Q: The target is a biotin/lipoyl-binding protein from Euryarchaeota.

Target sequence: MKKYRVFVDGIEYLVEVEESEFGVYSIKLGEKEAKIRIEEVLDIKRKERGDIERKDIKTERKIEKKPIIRGEGTTLTAPMPGKVIEVIAKRGSEVKLGDPVIILEAMKMKNEISAPVSGIVKEIRVKEGENVDSGDIIAVIG

Starting minibinder: SPELKIFIRNVEIELLEEDEKTKRYRARARVAIGPTEPGGYVFYVKIEGEDITDEEVEAIIEAAGEIIAEKLLNQ

A model of the two together, with the target as the first chain:
Amino acid sequence: MKKYRVFVDGIEYLVEVEESEFGVYSIKLGEKEAKIRIEEVLDIKRKERGDIERKDIKTERKIEKKPIIRGEGTTLTAPMPGKVIEVIAKRGSEVKLGDPVIILEAMKMKNEISAPVSGIVKEIRVKEGENVDSGDIIAVIG
Amino acid sequence: SPELKIFIRNVEIELLEEDEKTKRYRARARVAIGPTEPGGYVFYVKIEGEDITDEEVEAIIEAAGEIIAEKLLNQ
Repeated sequence: MKKYRVFVDGIEYLVEVEESEFGVYSIKLGEKEAKIRIEEVLDIKRKERGDIERKDIKTERKIEKKPIIRGEGTTLTAPMPGKVIEVIAKRGSEVKLGDPVIILEAMKMKNEISAPVSGIVKEIRVKEGENVDSGDIIAVIG
Repeated sequence: SPELKIFIRNVEIELLEEDEKTKRYRARARVAIGPTEPGGYVFYVKIEGEDITDEEVEAIIEAAGEIIAEKLLNQ
């Protein structure tokens, strides 16, 4: 079982980890237990080419994050890298399955990115003119 | 030389089940690892656990990021 020291808001957490299956880990955090599943997306082929150099990983890590959102909701994610041309849906409005939420420009093509479920737009996490990567959350619909 | 960074985005916590004594949650996050956020290695991390706090979810996600980084380094 490997141990990872992690600091959150200046408080140290000792995370004990054991791999139970490929990509699945059992976690102990004090008296609490959790399970992690890690799923790779998109960039496995780049990793297999050895894109990361091994010589000088610094011990300092900077974790940049957005606020945690608690609640039920379906996330709408960007299917590809691109630039947000237009934000169509508004926070607090109702959308139906298939309604356009944003227009994303990729490779000089404009793509409508549609709501995956009907519901209320809880959050819009992108703005017009913003560049996004594949998998970035655009909206939360619940 | 570039510094490897762990970018944690889109953390969401969903209540799956609740009984009189416990609440079981699922958290999901996007974790990118690289010198910059665009172009890095991207993983989705799913966590399930009972009565975990926001801070504990964050700690677990950061540990997952370190696990992924170690696997990348050992290739």

A: All structures and effects on binding here are computed estimates, not measurements.

Q: Briefly: Phe7Ile/Phe43Gln/Ile47Pro/Leu73Ala and predicted binding?

A: It is severely impaired, with no reliable placement on the target. Binder Phe43 normally rests against target Ile38 and Glu40, from a strand that pairs with the target's backbone. Glutamine gives up that ring, and proline at 47 could disrupt the strand. Binder positions 7 and 73 have no lasting target contact to lose.

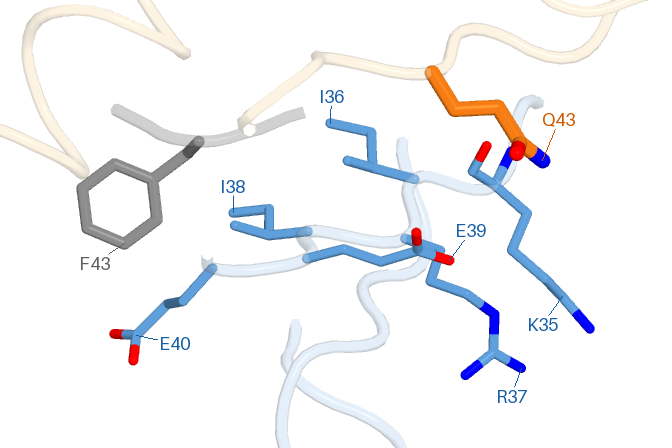
Phe43Gln beside target residues Lys35 to Glu40, with the old side chain gray, the new one orange and target residues blue. The close-ups each come from a single predicted structure, whose polar contacts are dashed; some don't hold up in repeat predictions, and the text doesn't count them.

Q: Which direction does predicted affinity move with Asn10Ser/Phe43Asn/Glu48Arg/Glu56Lys?

A: Sharply downward, and the complex is unresolved. Binder Phe43 is lost again. Glu56, on the binder's helix, lies against target Tyr13 and Leu29 and forms a salt bridge with Lys32, which a lysine would probably repel. Arg48 could also put positive charge near target Lys35.

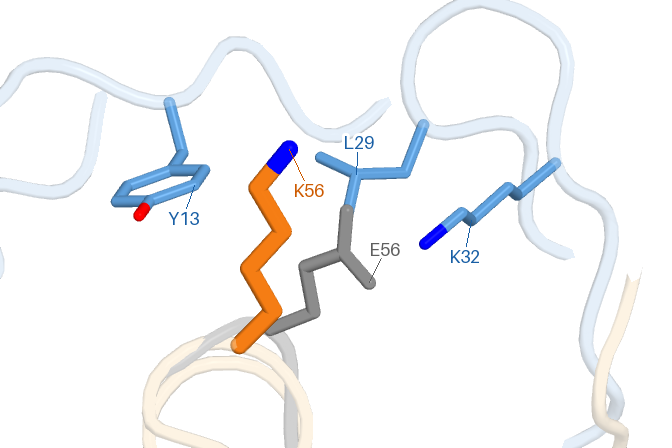
Glu56Lys with target Tyr13, Leu29 and Lys32.

Q: I only have budget for predicted improvements. Does Val11Lys/Glu37Tyr/Lys46Gln/Ala63Phe qualify?

A: It doesn't; modelled binding goes down. Binder Ala63 sits against target Tyr4 and Val15. Phenylalanine also reaches Val17, Ile27 and Ile36, but the binder docks differently, perhaps to accommodate the ring. Binder Gln46 keeps its backbone bond to target Arg37, while its salt bridge with Glu39 becomes a hydrogen bond.

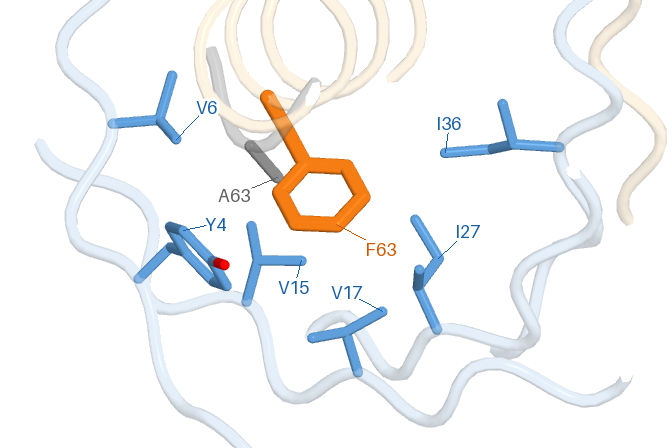
Ala63Phe among target Tyr4, Val6, Val15, Val17, Ile27 and Ile36.

Q: Does Glu3Leu/Glu58Leu cost us anything in predicted binding?

A: No cost; it roughly holds. On the binder's helix, Leu58 keeps glutamate's contact with target Val8 and adds Ile63, while binder Leu3 only grazes target Asp56. The extra hydrophobic contact brings no clear gain, so the starting sequence remains the working design.

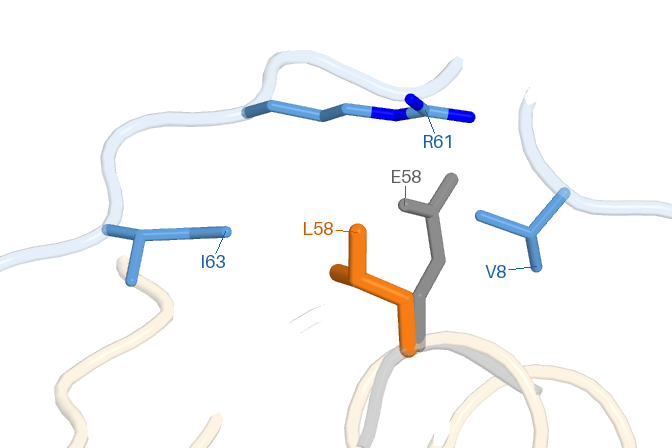
Glu58Leu near target Val8, Arg61 and Ile63.

Q: Briefly: Ile8Asn/Ala59Phe/Glu66Thr/Gln75Val and modelled binding?

A: It is badly impaired, with no dependable docking. Binder Ala59 fits against target Val6 and Tyr13, where phenylalanine may lack room. The swaps also replace binder Ile8, which touches target Ile63, and binder Glu66, which touches target Tyr4, so the cause is uncertain.

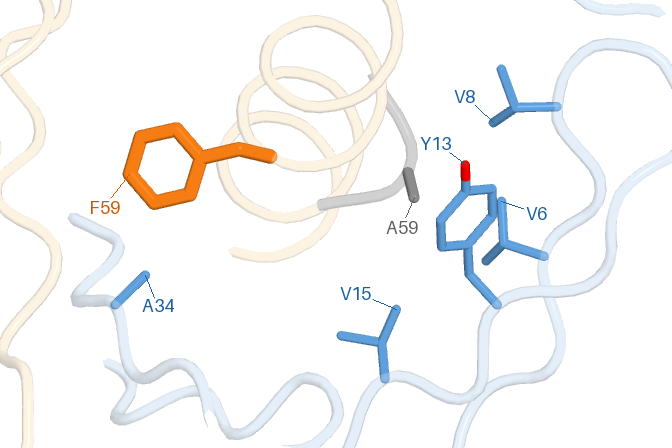
Ala59Phe with target Val6, Val8, Tyr13, Val15 and Ala34.

Q: Which way does computed affinity move with Ile47Phe/Glu70Met?

A: Far downward, and the binder's position becomes uncertain. Binder Glu70 forms a salt bridge with target Lys2 and a hydrogen bond with Tyr4, and methionine cannot replace that carboxylate. Binder Ile47 only skims target Ala34 to Ile36, though a ring might crowd the strand there.

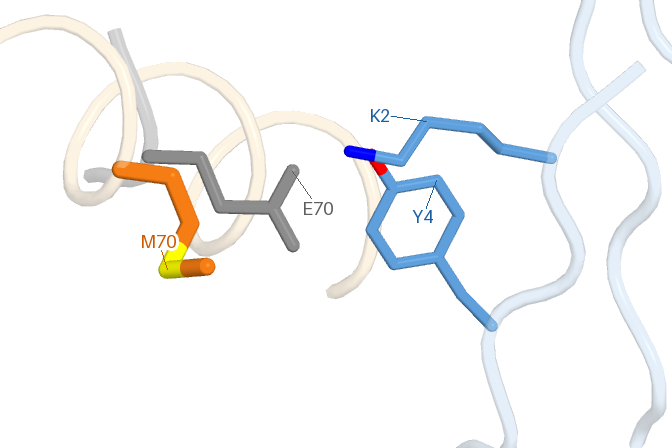
Glu70Met beside target Lys2 and Tyr4.

Q: My budget covers only predicted gains. Does Ile13Arg/Tyr25His/Glu58Arg/Ile67Val qualify?

A: It doesn't; expected binding collapses, leaving no trustworthy complex. Binder Ile67 nestles against target Tyr4, Val17 and Tyr25, a patch valine might underfill. Arg58 changes the charge beside target Val8. The swaps at binder positions 13 and 25, which lack stable target contacts, could affect the fold.

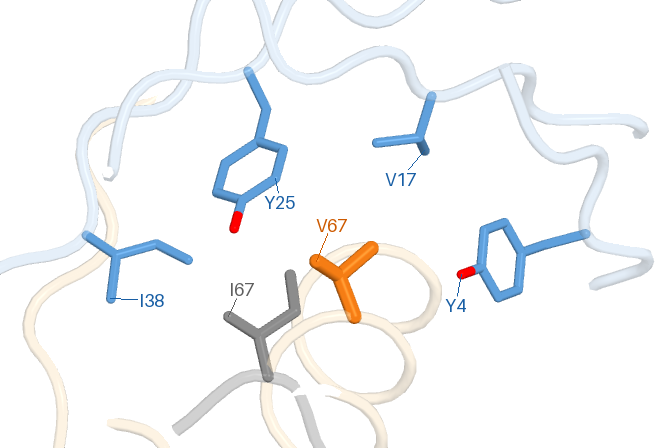
Ile67Val with target Tyr4, Val17, Tyr25 and Ile38.

Q: Does Tyr41Arg/Glu55Lys cost us any predicted binding?

A: No, it gains binding in the prediction. Binder Tyr41 leans on target Arg46, whereas arginine forms a salt bridge with target Glu40. Binder Glu55 sits close to the like-charged target Asp9; lysine turns that into a salt bridge and still touches Val8. Better charge matching is the likely reason, though the swaps share the credit. This candidate becomes the working design.

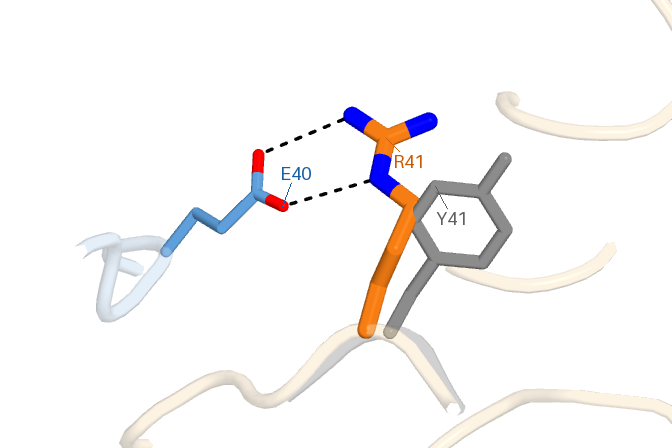
Tyr41Arg beside target Glu40.

Q: Briefly: Val42Ile/Ile52Met and predicted binding?

A: Essentially no effect. Like valine, binder Ile42 bonds backbone to backbone with target Val41 and rests against it. Met52, in a binder loop, only brushes target Lys32 and Ala34. Neither swap is kept.

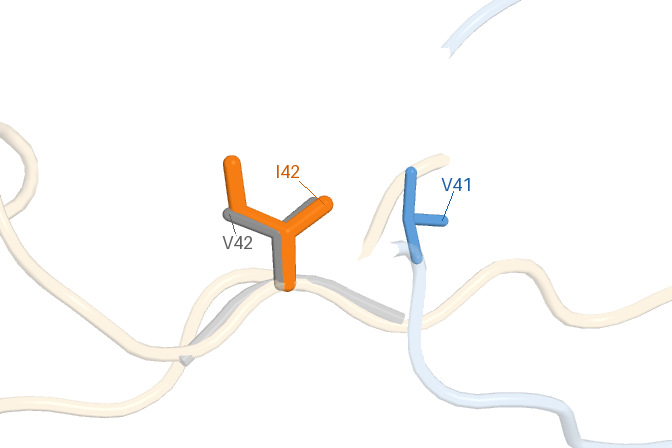
Val42Ile beside target Val41.

Q: Where does modelled affinity go with Lys46Glu/Lys55Glu/Glu62Val/Ala63Leu?

A: Nowhere; it stays about level. Binder Glu55 gives up the bridge to target Asp9, while Leu63 adds target Val6 and Val17 to alanine's contacts, so losses and gains may cancel. Binder Glu46 retains the backbone bond to target Arg37, and binder Val62 still touches target Val6. The working design stands.

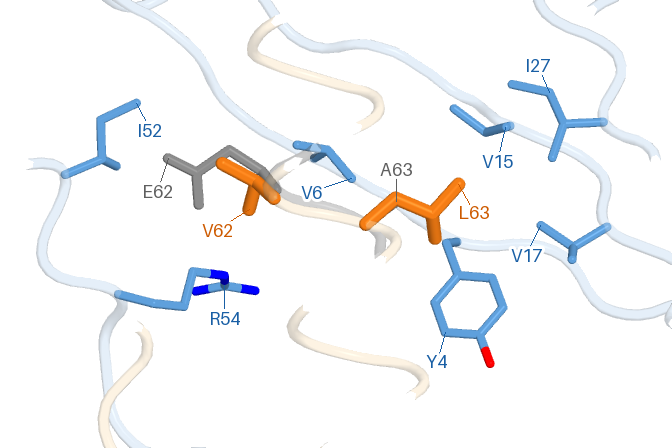
Ala63Leu and Glu62Val with target Tyr4, Val6, Val15, Val17, Ile27, Ile52 and Arg54.

Q: I can only fund predicted improvements. Does Arg30Glu/Val42Leu qualify?

A: It doesn't; computed binding falls. Binder Leu42 keeps valine's backbone bond and contact with target Val41, and binder position 30 has no persistent contact either way. The binder shifts, but the contacts don't explain the drop.

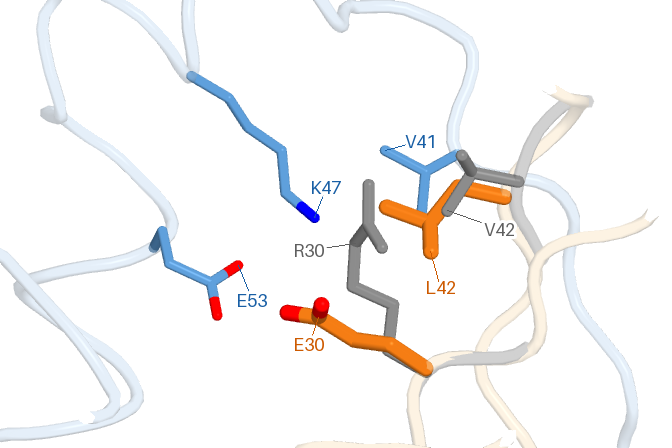
Val42Leu and Arg30Glu with target Val41, Lys47 and Glu53.

Q: Does Gly39Ser/Val42Ile/Ala63Val/Leu73Ala cost anything in expected binding?

A: No, predicted binding rises. Binder Val63 keeps alanine's contacts with target Tyr4 and Val15 and adds Val6, plausibly filling space without much bulk. Binder Ile42 now reaches target Arg46 as well as Val41, although that swap brought no gain earlier alongside Ile52Met. Binder positions 39 and 73 stay off the interface. No single swap can be credited, and all four enter the working design.

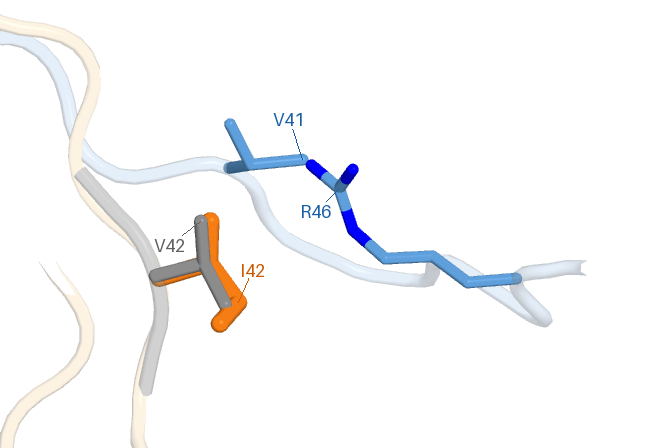
Val42Ile with target Val41 and Arg46.

Q: Briefly: Arg28Lys/Ala59Gln/Glu66Ile/Glu70Gln and computed binding?

A: It is greatly impaired. Binder Gln70 loses the salt bridge to target Lys2 and the hydrogen bond to Tyr4, though binder Ile66 still touches that tyrosine. Binder Gln59 spreads from target Tyr13 onto Val8 and Leu29, putting a polar group among hydrophobic residues. As the binder shifts, its Arg41 and Ile42 lose their bonds to target Glu40 and Val41.

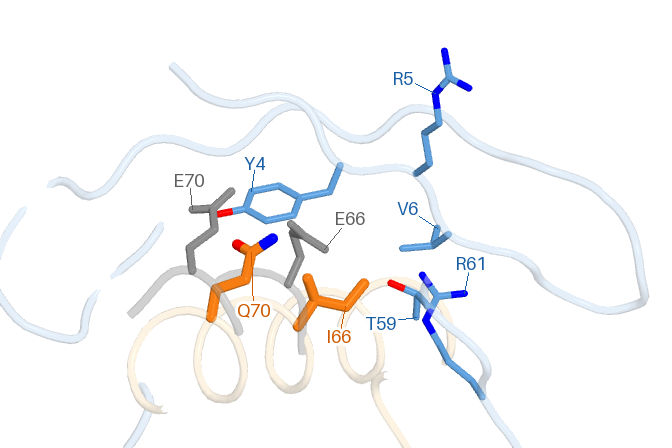
Glu66Ile and Glu70Gln near target Tyr4, Arg5, Val6, Thr59 and Arg61.

Q: Which direction does predicted affinity take with Ile6Trp/Glu58Phe?

A: Steeply downward. In this working design, binder Glu58 forms a salt bridge with target Lys65. Phenylalanine loses it, touching Val8 and Ile63 instead. Leucine made those same contacts without harm in an earlier candidate, whose parent lacked the bridge. Binder Trp6 also trades isoleucine's contact with target Arg70 for Lys58, so either swap could be responsible.

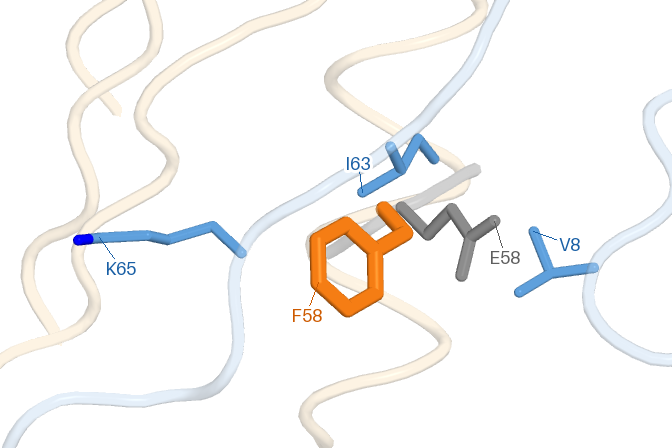
Glu58Phe with target Val8, Ile63 and Lys65.

Q: With budget only for predicted gains, does Ile42Glu/Ile60Trp/Ile67Gly/Lys71Asp qualify?

A: It doesn't; modelled binding plummets, and no credible arrangement emerges. Binder Ile60 lies on target Ile27 and Ile36, where tryptophan may be too large. Gly67 strips the side chain facing target Tyr4, Val17 and Tyr25, and Glu42 brings charge against target Val41. Binder Lys71 bonds to target Glu19 and Tyr25, and aspartate would probably repel that glutamate.

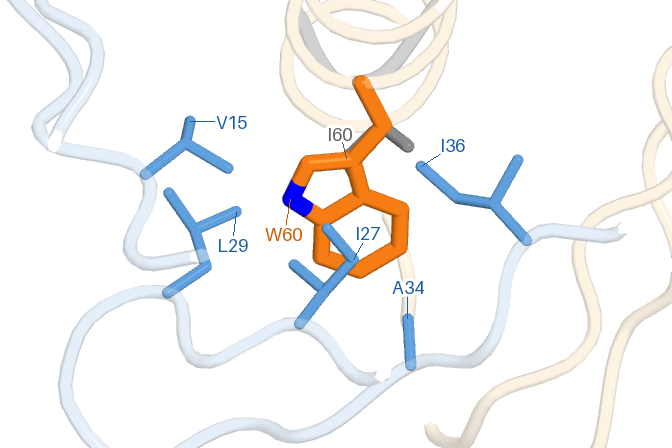
Ile60Trp among target Val15, Ile27, Leu29, Ala34 and Ile36.

Q: Does Ile13Val/Glu56Ser cost us predicted binding?

A: Yes, a great deal. Binder Ser56 hardly reaches target Tyr13, Leu29 or Lys32, losing glutamate's packing and salt bridge, and binder Glu58 also parts from target Lys65. Binder Ile13 has only faint contacts to lose, so position 56 is the likelier cause.

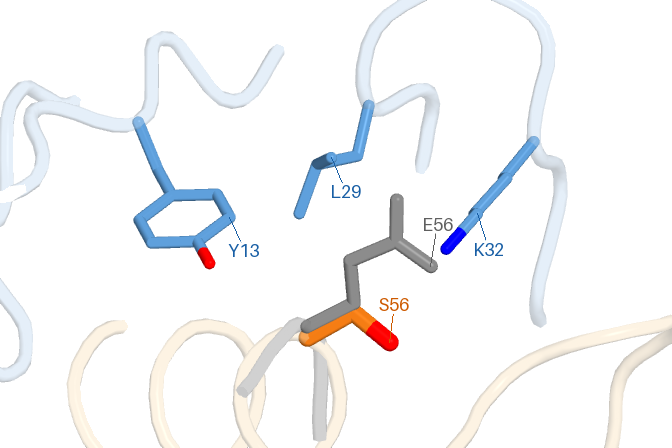
Glu56Ser with target Tyr13, Leu29 and Lys32.

Q: Briefly: Glu50Ile/Asp51Ser/Asp54Phe/Ala59His and expected binding?

A: It is heavily impaired. Binder Ser51 loses aspartate's backbone hydrogen bond with target Lys32, and Phe54 moves from target Ile63 to Glu64. Binder His59 touches target Val8 instead of Tyr13, and its bulk may displace the helix, since binder Glu56 leaves target Tyr13 and binder Glu58 leaves target Val8 and Lys65.

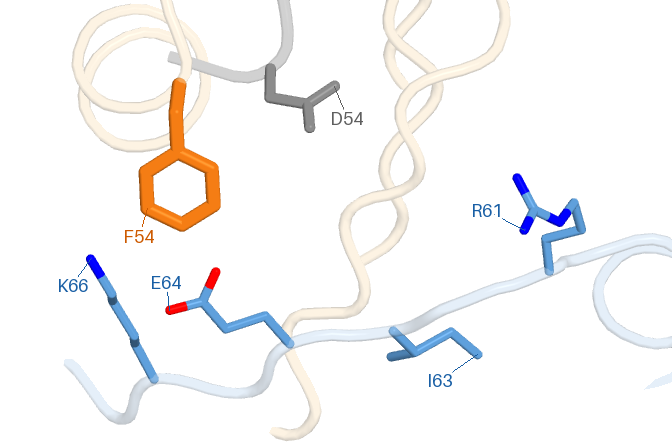
Asp54Phe near target Arg61, Ile63, Glu64 and Lys66.

Q: Which way does predicted affinity move with Arg9Lys/Asp54Asn/Val63Leu/Ala64Ser?

A: Far downward. Binder Leu63 adds target Val17 to valine's contacts, but Asn54 lets go of target Ile63, and binder Glu58 loses its bridge to target Lys65. Ser64 puts a hydroxyl near hydrophobic target Ile36 and Ile38. Leucine at 63 was tolerated in an earlier combination, so it cannot simply be blamed.

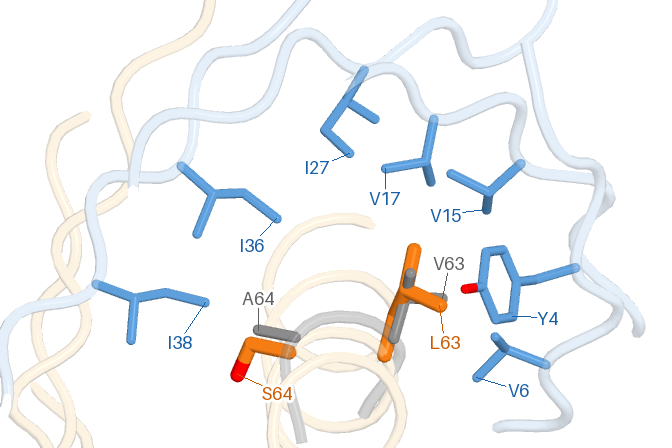
Val63Leu and Ala64Ser with target Tyr4, Val6, Val15, Val17, Ile27, Ile36 and Ile38.

Q: Which design comes out best?

A: The one carrying Gly39Ser/Tyr41Arg/Val42Ile/Glu55Lys/Ala63Val/Leu73Ala. It is predicted to bind far better than the start, with a confidently modelled interface.

Final sequence: SPELKIFIRNVEIELLEEDEKTKRYRARARVAIGPTEPSGRIFYVKIEGEDITDKEVEAIIEVAGEIIAEKLANQ

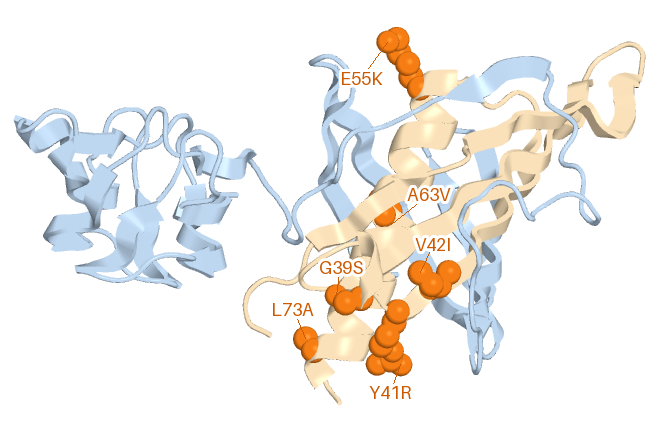
The final complex, with the target pale blue, the binder pale orange and side chains that differ from the start as orange spheres.

Q: What does this target want from a binder?

A: The predictions favor a paired strand beside a closely fitted helix. Binder positions 42, 44, 46 and 48 bond to the backbone of target Val41, Glu39, Arg37 and Lys35, with isoleucine at 42 and phenylalanine at 43 adding packing.

On the helix, they favor alanine at 59 against target Tyr13, valine at 63 against Tyr4, Val6 and Val15, and isoleucines at 60, 67 and 68 over the neighboring hydrophobic surface.

Around that core, they favor complementary charges. Binder Arg41, Lys55 and Lys71 meet target Glu40, Asp9 and Glu19, while binder Glu56, Glu58 and Glu70 meet target Lys32, Lys65 and Lys2.

They disfavor larger residues at 59, aromatic rings at 60 or 63, proline in the paired strand, and losing Phe43, Glu56 or Glu70. Each of these lessons is an inference from combined swaps, and extra contacts alone do not ensure better predicted binding.